A binder at this site on a DNA-binding helix-turn-helix protein from Capnocytophaga faced a mixed surface. Aliphatic side chains lay among acids, amides and a lysine, spread over helices and their connecting loops. Covering the nonpolar parts meant also covering polar groups, which give up water at a cost unless they find a new partner. The binder was a 125-residue nanobody, and both chains are numbered sequentially, without an antibody numbering scheme. All structures and binding outcomes here were computed, and none rests on a measurement.

Target: MKKYTNLEEATEKVDSVLTKIRKLRLAQQLSCEQMGDILGVDTTTYRRIENGQHRLRVETLITIAKALGTTIYSLLEEPNISHTLAEG

Starting nanobody: QVQLVETGGGLVQAGGSLRLSCAASGRPLSSYNIAWFRQAPGTEREFVALISRSGSTYYADSVKGRFVISRDNDKNMAYLQMNSLKSEDTAIYYCGARYGLNPGLISNLEMYWYWGQGTQVTVSS

A model of the two together, with the target as the first chain:
């Protein structure tokens, strides 16, 4: 079964999700060191995950979403990043 | 891993005041947004108040103007000052900690990584 087009679409979606993750992390002033600590990886490994230079497992994505205070649902939808944090 | 312990609960007359404390150990409280939730018998745990890492505060409508959340990162403590207490404030109060904050998910229990054991507040009429 050949699904090359489907894999390309999934890869582009993952890249979009990683971009949203980085923007959301920065908006909440969470460092790569803090994200690495949450995931149980060093800072360099987290940075590679976020930049798409390391495989993104579903478990890791779930943990990242929770760490950022959001859901996988929000990360997969069209951008909602401008509304990620309202501090009173 | 951070451990949270609530104290300061007790029996109080309606109209009275209590101050709850949430002591953190294992990790600095400064790393977390801190919330208080409460649960009355037969109900779901409900959001009361949150104080962000930067000091911004959020309150449930039912407690606005009566409750004040605060934090003292140097003492690794968060507090909930409860004034003008009513019988409907009777509940077990829990402190919870989360890393990121999306205000639209502030009351979503699944976003909180750590919880204390709770402290009972009973308001008699």

In the starting model, binder R27 in CDR1 formed a salt bridge with target D37, and R53 in CDR2 hydrogen-bonded to the target backbone at Q28. CDR3 supplied the rest. Its R98, G100 and L101 made hydrogen bonds to target G69, A67 and Q28, respectively, while Y99, L105, M111 and W113 between them covered target I38, K66, A67, G69 and T70. In each round, a script made swaps in the reference, meaning the best design so far.

Round 1 introduced G100->L/M111->T into CDR3, which loosened predicted binding. Binder G100 had bonded backbone to backbone with target A67, and M111 had rested against target G69 and T70. The variant had no reliable pose. Leucine may have crowded the backbone pairing, or the shorter threonine may have fallen short of the loop. The starting design remained the reference.

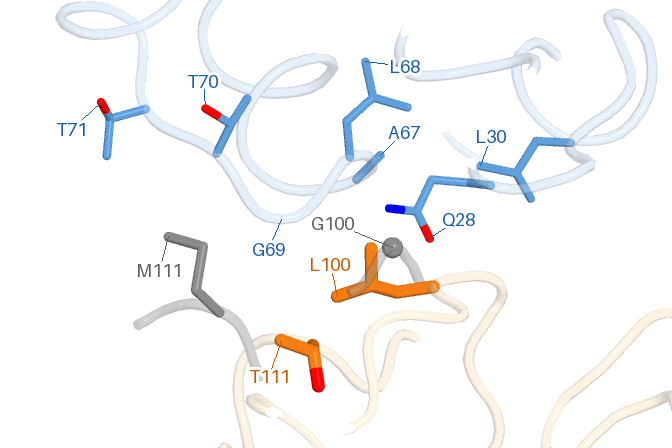
G100->L/M111->T near target A67, L68, G69 and T70, with old side chains in gray, new ones in orange and target residues in blue. The close-ups each come from a single predicted structure, whose polar contacts are dashed; some don't hold up in repeat predictions, and the text doesn't count them.

In round 2, predicted affinity after R53->Y/L101->Y was reduced. Both original residues had hydrogen-bonded to target Q28, R53 from CDR2 and L101 through its backbone in CDR3. Tyrosine lacks arginine's charge and flexibility, and two rings near one glutamine may have been hard to fit, but the model could not place the variant with confidence. Neither swap was kept.

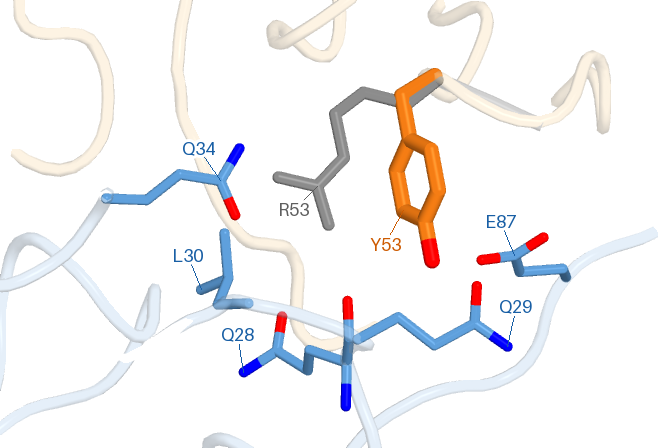
R53->Y, laid onto the reference pose, near target Q28, Q29, L30 and Q34.

Round 3 assessed Y99->L/N102->V in CDR3, and predicted binding was far stronger than that of the reference. Binder Y99 had packed against target I38, and leucine reached L30 as well. N102 had only grazed target G69 and T70, whereas valine settled against both. Binder W113 also gained contact with target T63. Compact nonpolar side chains probably fitted these surfaces better and had no polar groups to strip of water, though the credit could not be divided. This design became the reference.

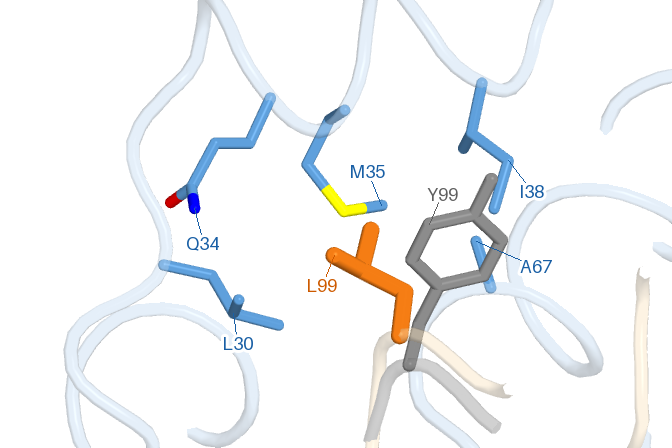
Y99->L beside target L30, Q34, M35, I38 and A67.

With S31->W/E110->D, the round 4 binder was predicted to outperform the reference. In CDR1, S31 had scarcely reached target Q34, but tryptophan lay across E33, Q34 and D37, where a broad ring could plausibly cover the methylene groups of those polar side chains. In CDR3, E110 had brushed target K66, and D110 made a backbone hydrogen bond with it. Binder L99 added contacts with target Q34 and M35, and binder Y114 with I38. Both swaps were carried forward.

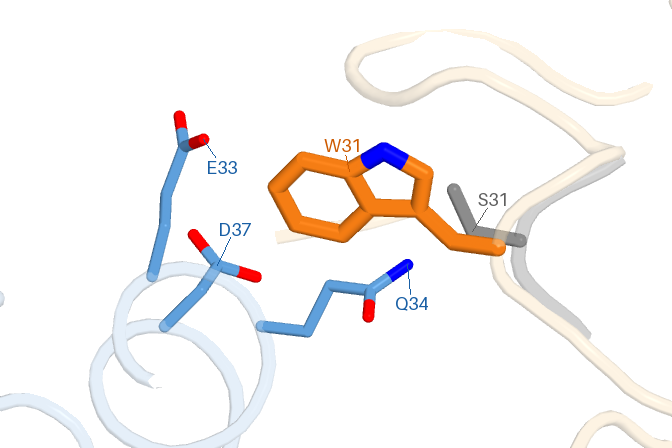
S31->W beside target E33, Q34 and D37.

Engineered into the reference in round 5, L99->Q/G100->R greatly loosened predicted binding. Binder L99 had sat among target L30, Q34, M35 and I38, next to the bond between binder G100 and target A67. No dependable pose emerged. An amide in a largely nonpolar patch and a long cation in place of glycine were both plausible causes, and the pair was dropped.

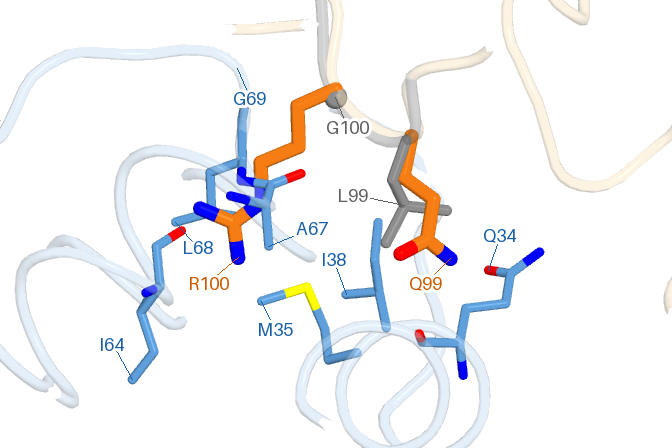
L99->Q/G100->R, laid onto the reference pose, near target M35, I38, A67 and L68.

Predicted affinity in round 6, after L101->H/W113->E in CDR3, fell sharply. Histidine kept the backbone hydrogen bond to target Q28 and added packing there. Binder W113, however, had spanned target I38, T63, K66 and A67, and glutamate held only I38, forming no salt bridge with the lysine. Binder M111 picked up target K66, but R98 lost its bond to target G69 and V102 left the G69–T70 loop. Losing the ring seemed the likelier cause, and the reference stood.

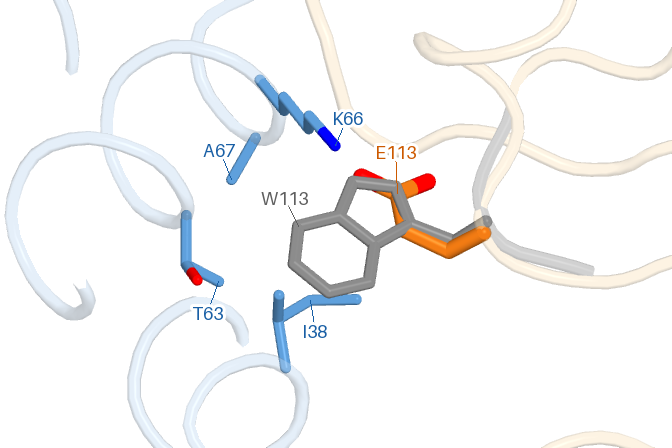
W113->E beside target I38, T63, K66 and A67.

The round 7 variant, V102->I/L105->I in CDR3, had weaker predicted binding than the reference. Like the residues they replaced, I102 lay against target G69 and T70, and I105 against T70. The only loss was elsewhere, between binder Y114 and target I38. The contacts did little to explain this result, and the swaps were discarded.

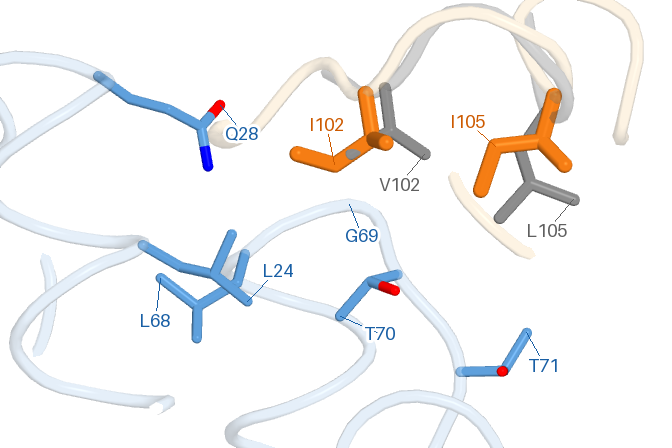
V102->I/L105->I near target L68, G69, T70 and T71.

Round 8 tested G100->H/Y112->I in CDR3, and the binder was predicted to underperform the reference by a wide margin. Binder Y112 had been at the very edge of target K66, while G100 had paired directly with the target backbone at A67. The variant's position was too uncertain to read contacts from. A ring at that close approach was the more obvious suspect, although Y112 could have been supporting the loop. Neither swap was retained.

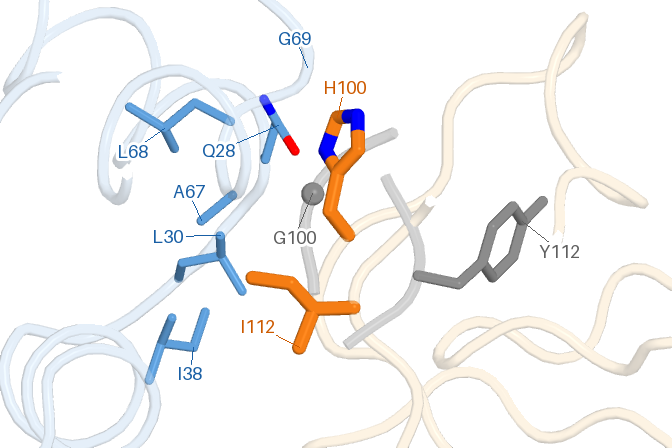
G100->H/Y112->I, with target Q28, L30, A67 and L68 drawn.

In round 9, L105->S/Y112->G in CDR3 loosened predicted binding considerably. Binder L105 had covered target T70, but the small, polar serine merely skimmed G69. Glycine at 112 lost even the faint contact with target K66. Further away, binder W31 lost target E33, R98 lost its bond to G69, and L99 lost M35. Such scattered losses suggested that removing two large side chains had unsettled CDR3 and shifted the binder. The reference was unchanged.

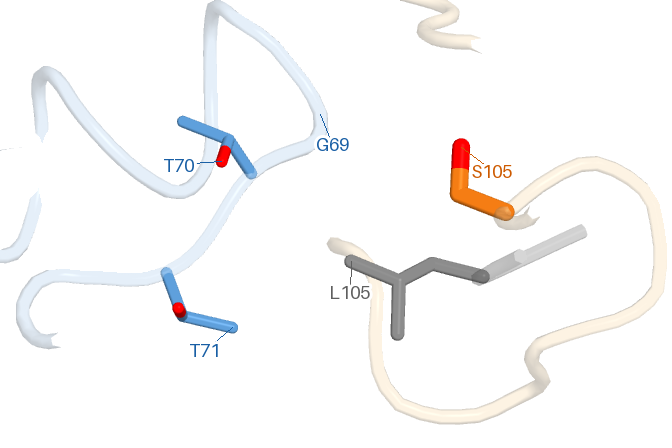
L105->S near target G69, T70 and T71.

After R53->N/G100->D in round 10, predicted affinity was much reduced, and no trustworthy pose was found. Binder R53 had bonded to the target backbone at Q28 and leaned on L30, a reach that asparagine probably could not match. Aspartate may also have put an unpaired charge beside the backbone bond between binder G100 and target A67. The pair was set aside.

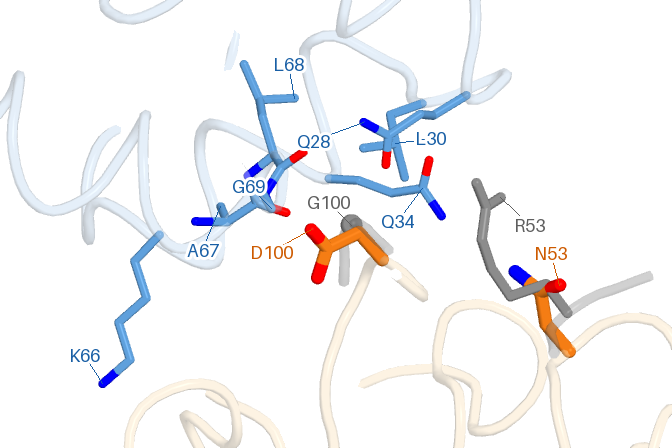
G100->D/R53->N, with target Q28, L30, Q34 and A67 drawn.

For G100->Q/V102->H in round 11, predicted binding was far weaker than that of the reference. Binder G100 and V102 had followed the target from A67 to T70, through a backbone bond and close packing. Both replacements were larger and more polar, which may have hindered that approach, but the model gave no firm placement to confirm it. They were not kept.

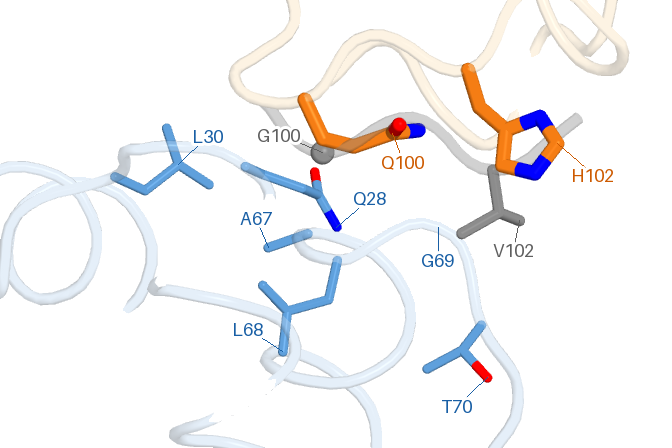
G100->Q/V102->H near target A67, L68, G69 and T70.

Assessed in round 12, the R27->K/R53->Q binder was predicted to underperform the reference. Lysine in CDR1 preserved both the packing and the salt bridge with target D37. Glutamine in CDR2 gave up arginine's bond to the target backbone at Q28 and its packing on L30, and only grazed those residues and Q34. Binder W31 gained a backbone hydrogen bond with target Q34, while Y114 lost target I38. The shorter, neutral residue at 53 was the likelier liability, and both arginines stayed.

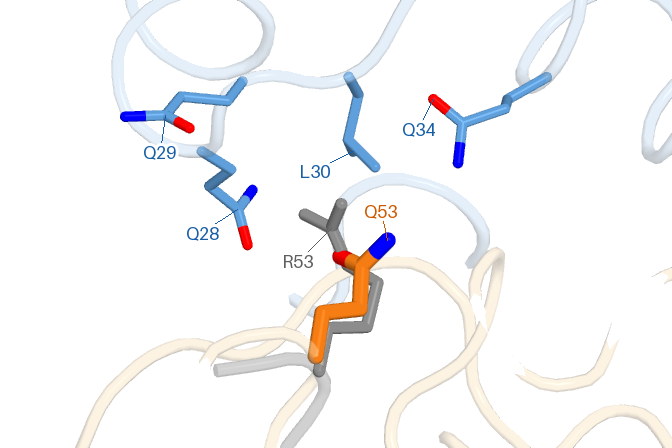
R53->Q near target Q28, Q29, L30 and Q34.

Round 13 put G100->L/P103->L into CDR3, which greatly weakened predicted binding and left the pose unresolved. Binder P103 had made no consistent contact with the target, though its rigid ring may have shaped the loop. As in round 1, leucine replaced the glycine paired with target A67, so crowding there was a reasonable inference. The reference was retained.

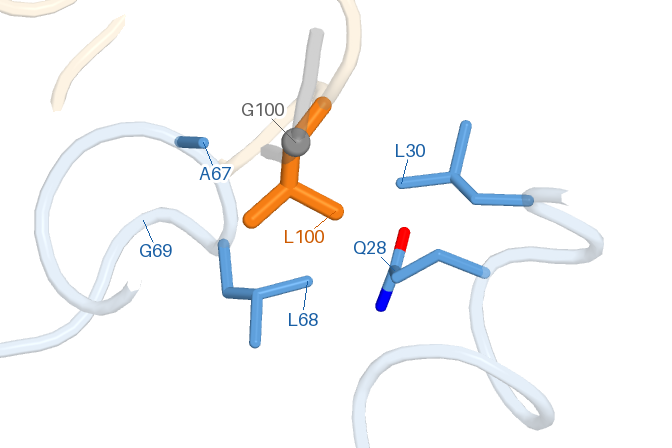
G100->L near target Q28, L30, A67, L68 and G69.

Predicted affinity after R27->Y/G100->A, in round 14, dropped steeply. Tyrosine still lay against target D37 but could not form a salt bridge. Alanine kept the backbone bond to target A67 and added packing on L68. Binder Y32 and Y114 gained hydrogen bonds to target D37, yet R98 lost its bond to G69, and V102 and L105 both lost T70. Even a methyl group may have pushed CDR3 off the target loop, although the missing charge pair could also have contributed. Both swaps were dropped.

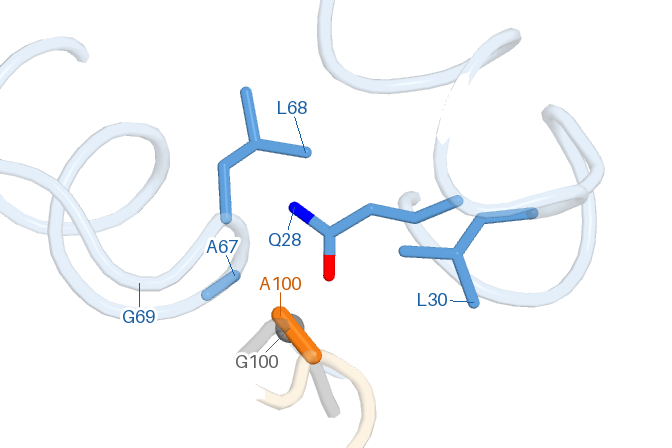
G100->A near target Q28, L30, A67, L68 and G69.

Round 15 examined Y112->F/W113->F in CDR3, and predicted binding was stronger than that of the reference. F112 brushed target K66 as tyrosine had, and F113 covered the same target I38, T63, K66 and A67 as tryptophan. The contacts therefore did not account for the gain. Rings without a hydroxyl or an indole NH may simply have been easier to bury. This variant became the reference.

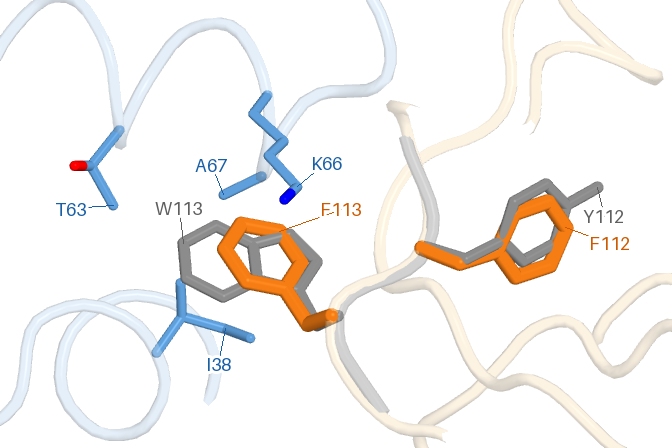
W113->F/Y112->F beside target I38, T63, K66 and A67.

With Y32->L/L99->E, the round 16 binder was predicted to fall far short of the reference. Y32 in CDR1 had made only slight contact with target D37, whereas L99 in CDR3 had nestled among target L30, Q34, M35, I38 and A67. The variant could not be placed reliably. Burying a carboxylate in that patch was probably costly, consistent with the glutamine variant of round 5, though neither swap was tested alone. The reference held.

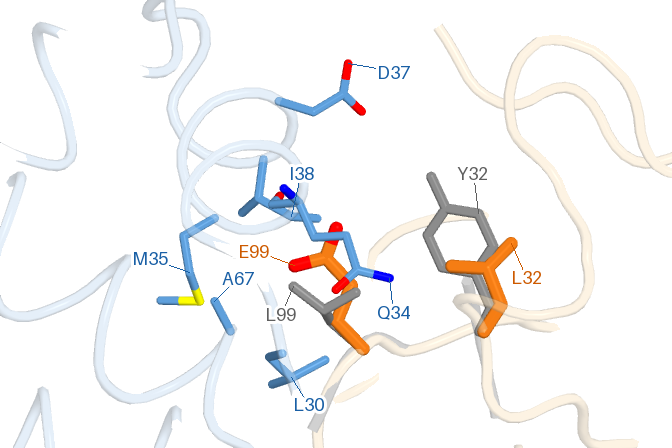
L99->E/Y32->L, laid onto the reference pose, near target L30, M35, D37 and I38.

The best design overall came from round 15 and carried S31->W/Y99->L/N102->V/E110->D/Y112->F/W113->F. Its interface was modelled with confidence, and its predicted binding was far stronger than that of the start.

Final nanobody: QVQLVETGGGLVQAGGSLRLSCAASGRPLSWYNIAWFRQAPGTEREFVALISRSGSTYYADSVKGRFVISRDNDKNMAYLQMNSLKSEDTAIYYCGARLGLVPGLISNLDMFFYWGQGTQVTVSS

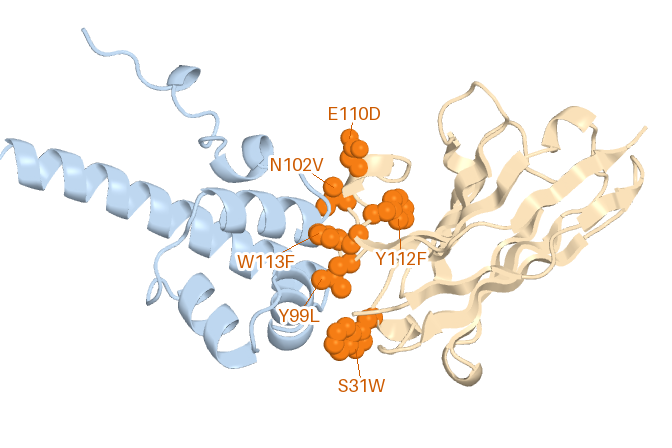
The whole final complex, with the target in pale blue, the binder in pale orange and side chains that differ from the start as orange spheres.

Because swaps always came in pairs, preferences at single positions remained inferences. The predictions favored a nonpolar CDR3 face, with leucine at binder 99 against target L30, M35 and I38, and an aromatic ring at 113 across target I38, T63, K66 and A67. The best design had phenylalanine at both 112 and 113, with V102 and L105 on the target's G69–T70 loop. Glycine was favored at binder 100, where the backbone met target A67, since every variant with a side chain there fared worse.

Around that center, the predictions favored a broad ring at binder 31 over target E33, Q34 and D37, a positive charge at 27 opposite target D37, and arginine at 53 reaching the target backbone at Q28 and Q29. Binder L101 and D110 added backbone hydrogen bonds with target Q28 and K66. The changes they disfavored were an amide or acid at binder 99, an acid at 113, cutting 105 and 112 down to small residues, and any added bulk at 100.